Researcher: The target is superoxide dismutase [Cu-Zn] from Paramecium bursaria Chlorella virus 1.

Target sequence: MTKNTSSLNVTKPVSAIAVLEGPVKGTVRFVEESSKVKISVDISGLKPNRKHGFHVHEAGDLTDGCTSACAHFNPFGTAHGGPDSKIRHVGDLGNILADKNGKAKYSFYDSMIKLRGKCNIIGRAIVVHADTDDLGLGGNAESLKTGNAGKRIGCAVIGYAKENFC

Starting binder: QNYPETPESKEIKEAAEKAIKEVLKEMGLEKLYGKEDGLSVELRPDGDDVKVTLIQNKNGYSRIEFKLKDKDSIEWFKELFRLFLEQRVLQ

In silico complex, binder last:
């Protein structure tokens, strides 16, 4: 007799997606892989040859553009850091690097963000910054809050990807 | 499916190999390269392109995956490799 299984989301890898629409445009895809989340960026319209701060912000609220996304996702109340820093926000994903055409297309992993539970990033926002994130090493108070990454040049709500359902 | 190396992918692969050595030397990380609990780079032909996987196993696991489509991307590759080392290996 075939078991009636519930929705797929508890035993299958969860996938999430953010779609940036504007001058900085493209996708950020998140997929559970073992104990980590694989992050795949495919973004254009970036400043060429530059590093751009890249963070999950706590609110998936874009009513005031990227400003309404509020601060970095920080459920443990820590200081800003880099992705491998002992002290970091959960949302601290470091920098992404644009090529000579203002594009970033590659994947990497993070061990603190999750797609379920307390560190779940779904329903929050991914934000791309104008400037380089100093990873908390800049020597000023702002470094420990934002990494001096500057203006928010692109953002998107992180939602469940279609692959979870269809 | 994998295709054999083409003249284009061979040229990209050779340039990438040279770039890897240059960055490792610049950053003083040569001793980590090729070790089981260190750093590895996979360069796999994909038609005329090269699929690149950067892997580190020092106190955890990190990887970056991307495709190089021409030699003009080698400077970007070097900078991405530096970023990977700075954020994942040296932090």
């Amino acid at each position: 007799m075939t078991k009636n299984t519930s929705s797929l989301n508890v035993t299958k890898p969860v996938s999430a997606i953010a779609v940036l629409e504007g001058p900085v445009k493209g996708t950020v895809r998140f997929v559970e892989e073992s104990s980590k989340v694989k992050i795949s960026v495919d973004i254009s319209g970036l400043k060429p040859n530059r590093k751009h701060g890249f963070h999950v912000h706590e609110a998936g609220d874009l009513t005031d553009g990227c400003t309404s996304a509020c601060a970095h996702f920080n459920p443990f109340g820590t200081a800003h850091g880099g992705p491998d820093s002992k002290i970091r926000h959960v949302g601290d994903l470091g920098n992404i690097l644009a090529d000579k055409n203002g594009k970033a297309k590659y994947s990497f992993y993070d061990s603190m963000i999750k797609l379920r539970g307390k560190c779940n990033i779904i329903g929050r926002a991914i934000v791309v910054h104008a400037d380089t994130d100093d990873l908390g090493l800049g020597g000023n108070a702002e470094s420990l809050k934002t990494g001096n990454a500057g203006k928010r040049i692109g953002c998107a709500v992180i939602g469940y990807a279609k692959e979870n359902f269809c | 499916q994998n295709y054999p190396e083409t003249p284009e992918s061979k040229e990209i692969k050779e340039a990438a190999e040279k770039a890897i050595k240059e960055v490792l030397k610049e950053m003083g990380l040569e001793k980590l390269y090729g070790k089981e609990d260190g750093l590895s780079v996979e360069l796999r032909p994909d038609g005329d392109d090269v699929k690149v996987t950067l892997i580190q196993n020092k106190n955890g696991y990190s990887r970056i995956e991307f495709k190089l489509k021409d030699k003009d991307s080698i400077e970007w590759f070097k900078e991405l490799f530096r970023l990977f080392l700075e954020q994942r290996v040296l932090q």

Modeller: All structures here are computed models of target and binder together, so the binding outcomes are predictions, not measurements.

Researcher: On the binder's second helix, D72 forms a salt bridge with target K100. What does D72W do?

Modeller: Predicted affinity holds level, and aspartate stays. The tryptophan finds no lasting partner, which suggests the lost salt bridge contributes little.

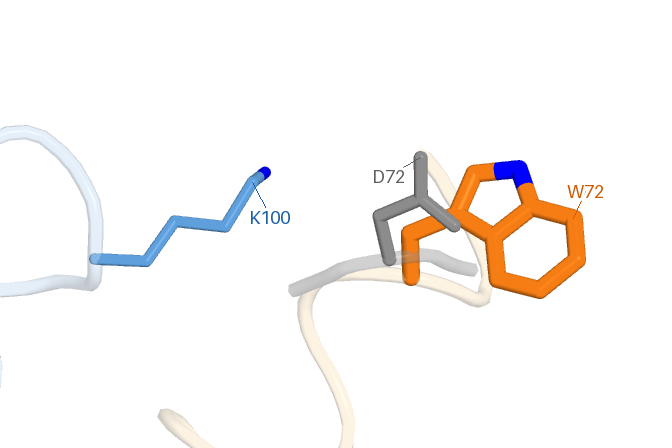
D72W beside target K100, with the old side chain gray, the new one orange and the target's residues blue. Only one of the repeated predictions is pictured each time, with dashes for its possible hydrogen bonds; a bond that most other predictions lack is treated as absent in the text.

Researcher: On the same helix, L83 rests against target N95. How does L83Q fare?

Modeller: This mutant is inferior to the start by the score. Glutamine only grazes target K51 and N95, and binder E86 loses its salt bridge to K51. A polar amide probably replaces leucine's packing poorly.

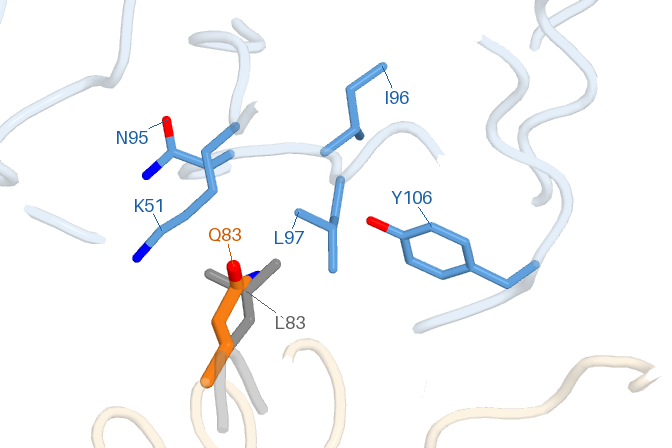
L83Q with target K51, N95 and L97.

Researcher: And L83Y, putting a ring against target N95?

Modeller: Predicted affinity falls. Tyrosine meets target K51 and N95 and hydrogen bonds to the N95 backbone, but binder E86 again loses its bridge. Accommodating the ring may cost more than it returns.

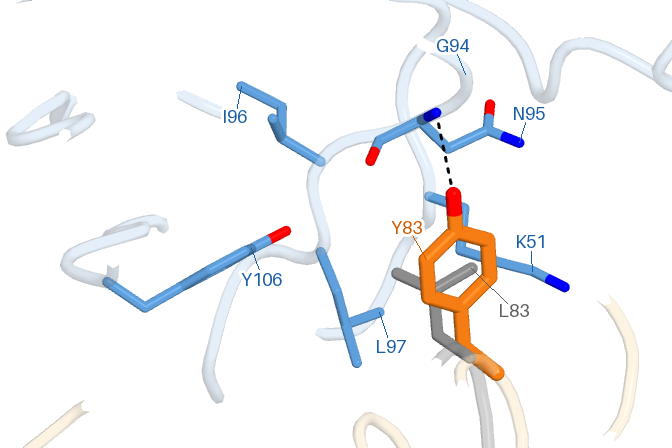
L83Y with target K51, G94 and N95.

Researcher: E65, on the binder's third strand, makes a salt bridge to target K38 and both backbone and side-chain hydrogen bonds with target S107. What about E65A?

Modeller: It ties with the start and is set aside. Alanine keeps the backbone bond to S107, so strand pairing seems to matter more here than the charged side chain.

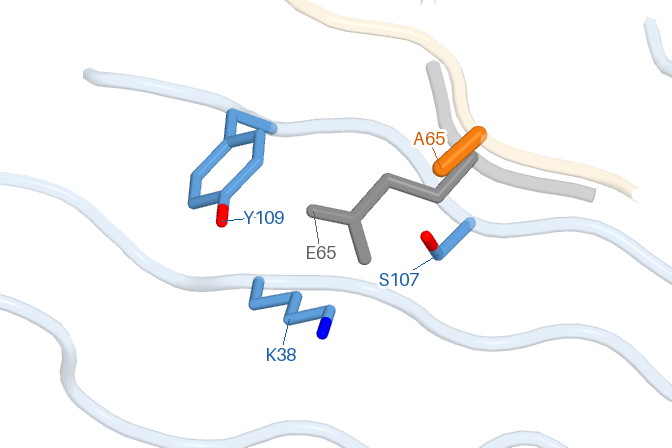
E65A with target K38, S107 and Y109.

Researcher: What if the leucine touching target N95 becomes tryptophan, L83W?

Modeller: Predicted affinity falls steeply. The binder cannot be placed reliably, leaving no contacts to interpret, though excess bulk is a plausible cause.

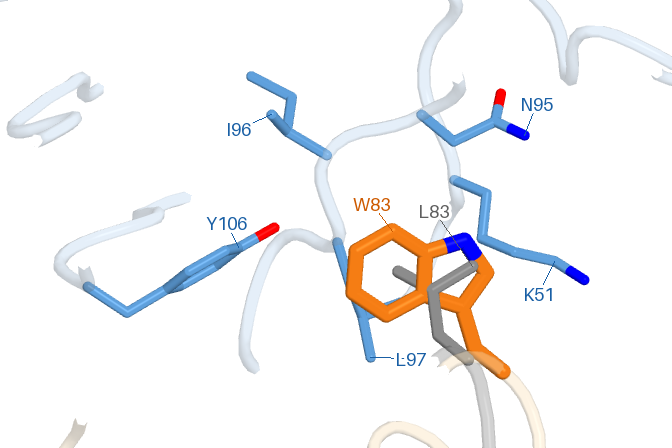
L83W with target K51, N95 and Y106.

Researcher: E11, on the binder's first helix, has no stable contact with the target. What comes of E11K?

Modeller: It is superior by the score and becomes the best design so far. Lysine has no stable contact either. Elsewhere, binder E65 gains target Y109 and binder L83 gains target K51, while some hydrogen bonds disappear. These shifts do not clearly explain the gain.

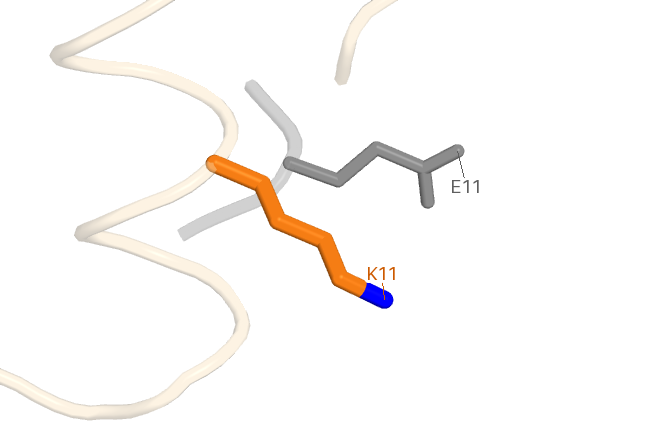
E11K on the binder.

Researcher: On the second helix, binder R88 lies against target P83, pairs with the charge of D84 and hydrogen bonds to the Y109 backbone. How does R88W compare?

Modeller: Predicted affinity rises, and this swap is kept alongside E11K. Tryptophan gives up those polar links and covers target P83, D84 and F108. Its broad ring probably suits the nonpolar proline and phenylalanine surfaces.

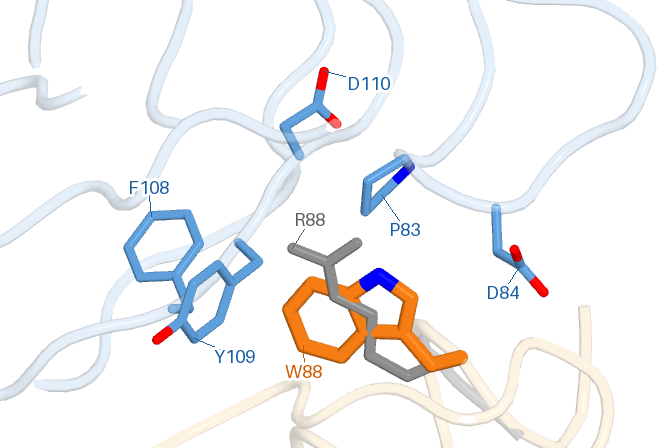
R88W with target P83, D84 and F108.

Researcher: Binder E79, also on that helix, just brushes target L97. Does E79Q matter?

Modeller: The score hardly moves, so glutamate remains. Glutamine only skims target N49 and L97, suggesting a peripheral position where charge matters little.

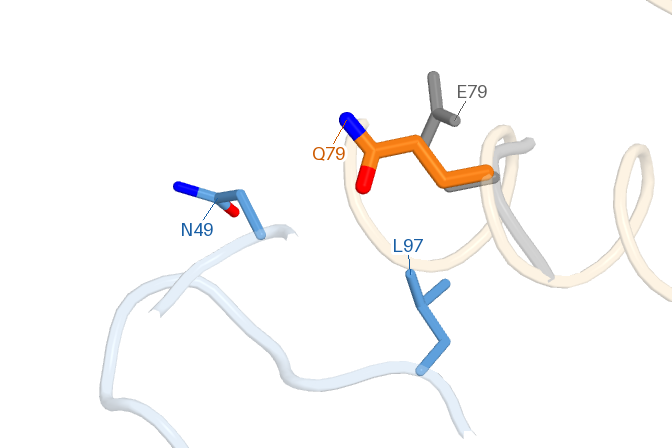
E79Q with target N49 and L97.

Researcher: W88A removes the binder's ring from target P83, D84 and F108. What follows?

Modeller: A large fall in predicted affinity against the best design so far. Alanine scarcely reaches D84, supporting the idea that this patch needs a broad side chain to cover it.

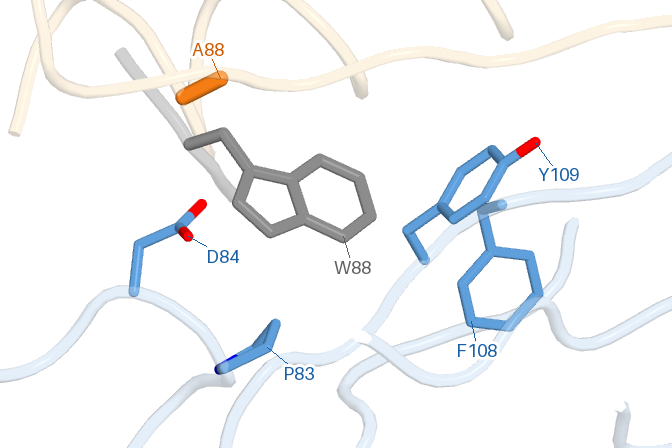
W88A with target P83, D84 and F108.

Researcher: Binder W76, on the second helix, sits against target L97, D99 and Y106. What does W76R give?

Modeller: That mutant is far inferior by the score, with no dependable bound arrangement. Arginine could in principle pair with D99, but presumably cannot replace an aromatic face against L97 and Y106.

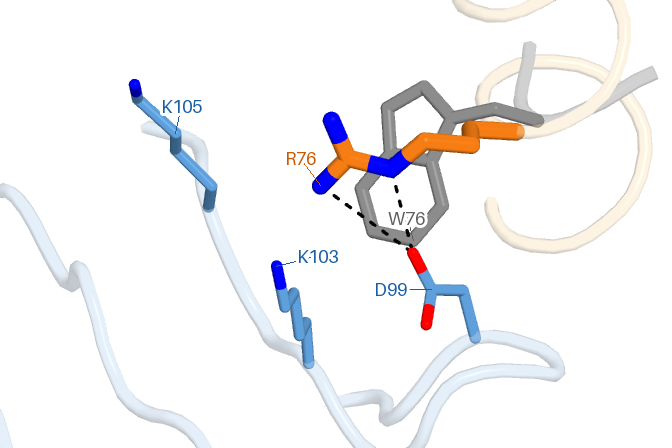
W76R with target D99, K103 and K105.

Researcher: Back at the tryptophan covering target P83, D84 and F108, how about W88L?

Modeller: Predicted affinity falls sharply, so tryptophan stays. Leucine holds no consistent target contact. Being hydrophobic is apparently not enough without the ring's reach and flat surface.

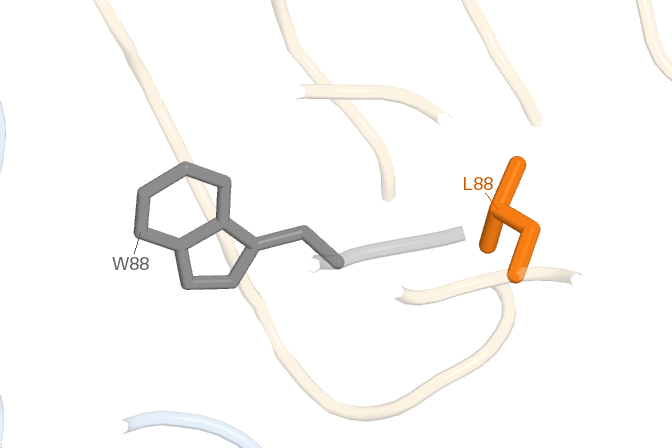
W88L on the binder.

Researcher: L80, on the binder's second helix, nestles against target L97 and Y106. And L80A?

Modeller: By the score it is inferior. Alanine loses Y106 and hardly meets L97, while neighboring binder L83 loses target K51 and N95. Leucine likely fills space that helps seat the helix.

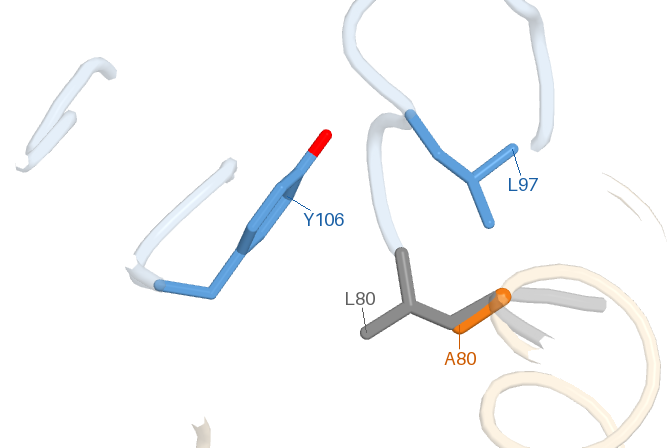
L80A with target L97 and Y106.

Researcher: W76F changes the ring facing target L97, D99 and Y106. What is the result?

Modeller: Predicted affinity rises, making this the best design so far. Phenylalanine retains those partners and adds target A98, while binder D72 bridges to target K100. The smaller ring may settle more snugly.

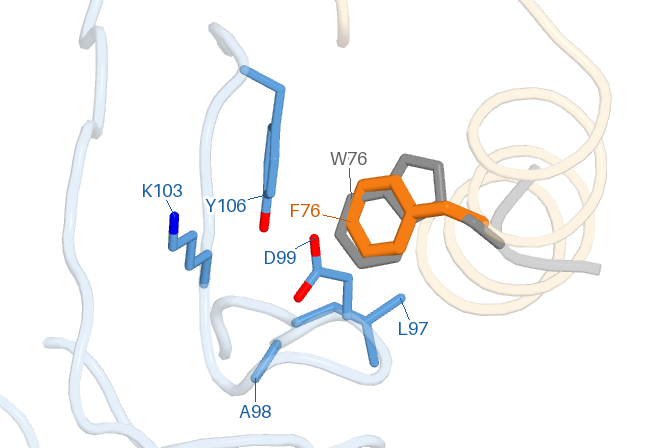
W76F with target L97, A98, D99 and Y106.

Researcher: With that phenylalanine against target L97, A98, D99 and Y106, what does F76I do?

Modeller: It is far inferior by the score, and no trustworthy placement emerges. Taken with arginine's result, this suggests the site favors a flat aromatic ring, which branched isoleucine cannot mimic.

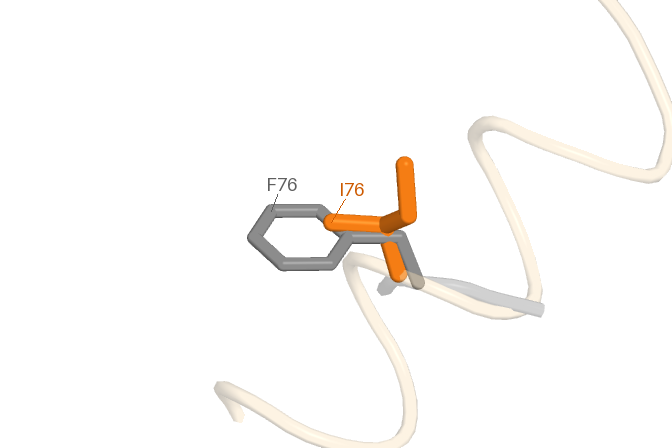
F76I on the binder.

Researcher: Q56, on the binder's second strand, hydrogen bonds to target D84. What happens with Q56L?

Modeller: Predicted affinity falls, and glutamine is retained. Leucine makes no lasting target contact. Its side chain cannot donate a hydrogen bond to aspartate, which probably accounts for the loss.

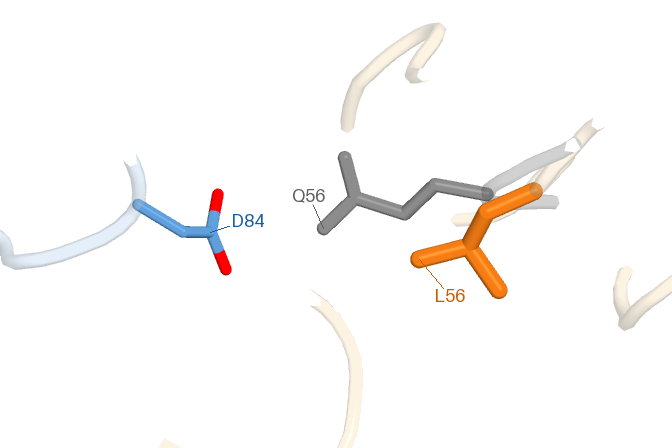
Q56L with target D84.

Researcher: Binder S62, on the third strand, touches target Y109. How does S62T do?

Modeller: It draws level with the best design so far and is not adopted. Threonine only brushes target K36 and Y109, while binder G60 and Y61 gain backbone hydrogen bonds to K36, perhaps offsetting the looser packing.

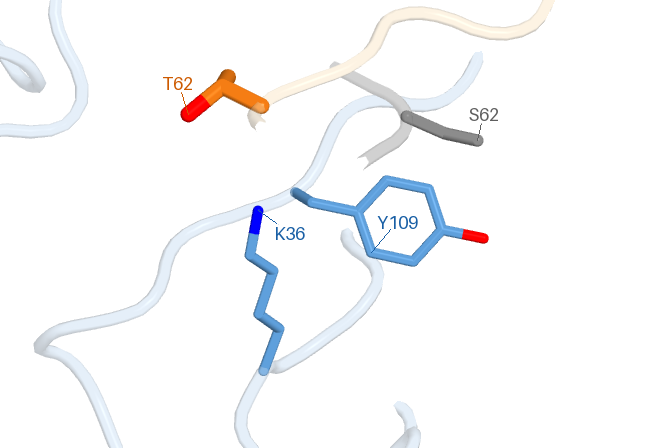
S62T with target K36 and Y109.

Researcher: Binder L83 at this stage leans on target K51 alone. What about L83M?

Modeller: The mutant is superior by the score, and methionine is carried forward. It spans target K51, N95 and L97, while binder Q87 trades hydrogen bonds with target N95 for one with D84. A flexible nonpolar chain may fit where an amide or bulky ring does not.

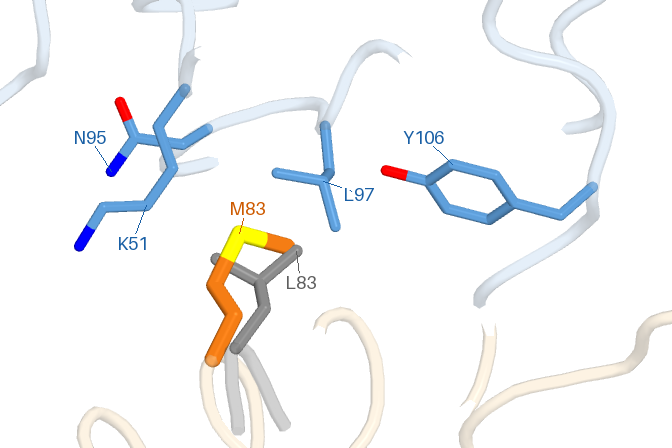
L83M with target K51, N95 and L97.

Researcher: Returning to the serine against target Y109, what does S62V change?

Modeller: Predicted affinity is essentially unchanged, so serine stays. Valine keeps Y109 and adds a backbone hydrogen bond to target K36. The position seems tolerant of small side chains, polar or not.

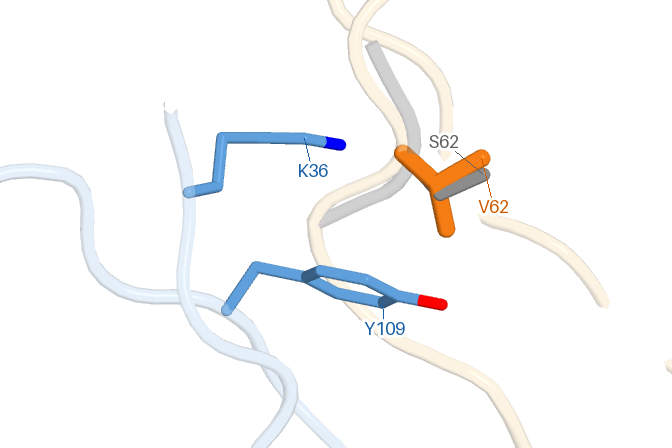
S62V with target K36 and Y109.

Researcher: And M83V, shortening the side chain that spans target K51, N95 and L97?

Modeller: The two are comparable by the score, and methionine remains. Valine lets go of N95 but holds K51 and L97, so nonpolar contact with that pair may be what counts.

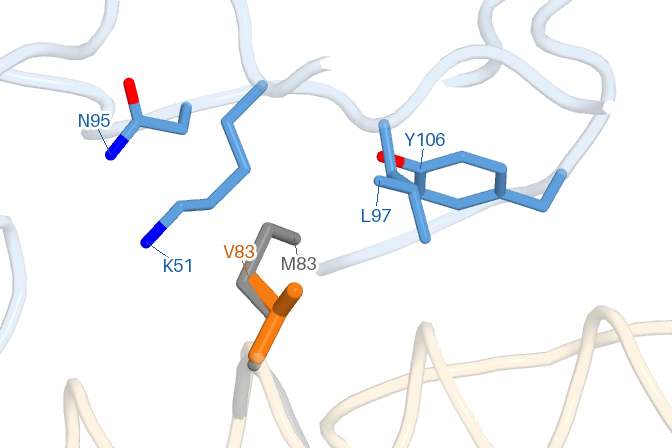
M83V with target K51, N95 and L97.

Researcher: Which design is best overall?

Modeller: The one carrying E11K, W76F, L83M and R88W. It is far superior to the start by the score, and its interface is predicted with confidence.

Final binder: QNYPETPESKKIKEAAEKAIKEVLKEMGLEKLYGKEDGLSVELRPDGDDVKVTLIQNKNGYSRIEFKLKDKDSIEFFKELFRMFLEQWVLQ

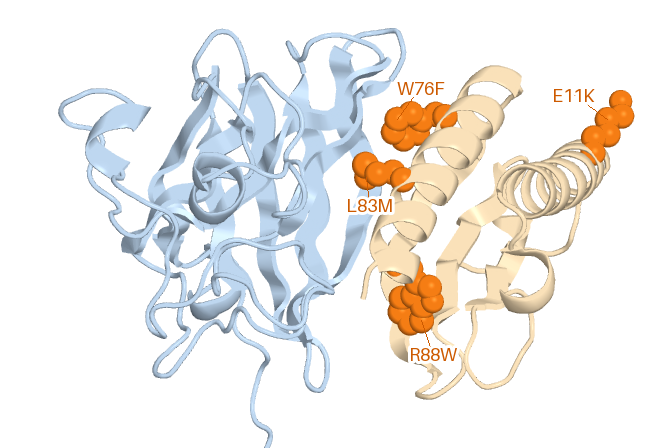
The whole final complex, with the target pale blue, the binder pale orange and side chains that differ from the start as orange spheres.

Researcher: What does this target want from a binder?

Modeller: The predictions favor a helix with a nonpolar face against target L97 and Y106. On the binder, that means an aromatic at 76, preferably phenylalanine, leucine at 80, and methionine or valine at 83. They also favor tryptophan at 88, near target P83, D84 and F108, although its contacts are not steady in the final model.

Beside the helix, the favored design pairs a strand with the backbone of target S107 and Y109, and keeps glutamine at binder 56. Lysine at binder 11 helps for unclear reasons, while 62, 65, 72 and 79 tolerate the swaps tried. The predictions argue against arginine or isoleucine at binder 76, alanine at 80, glutamine or large rings at 83, alanine or leucine at 88, and leucine at 56.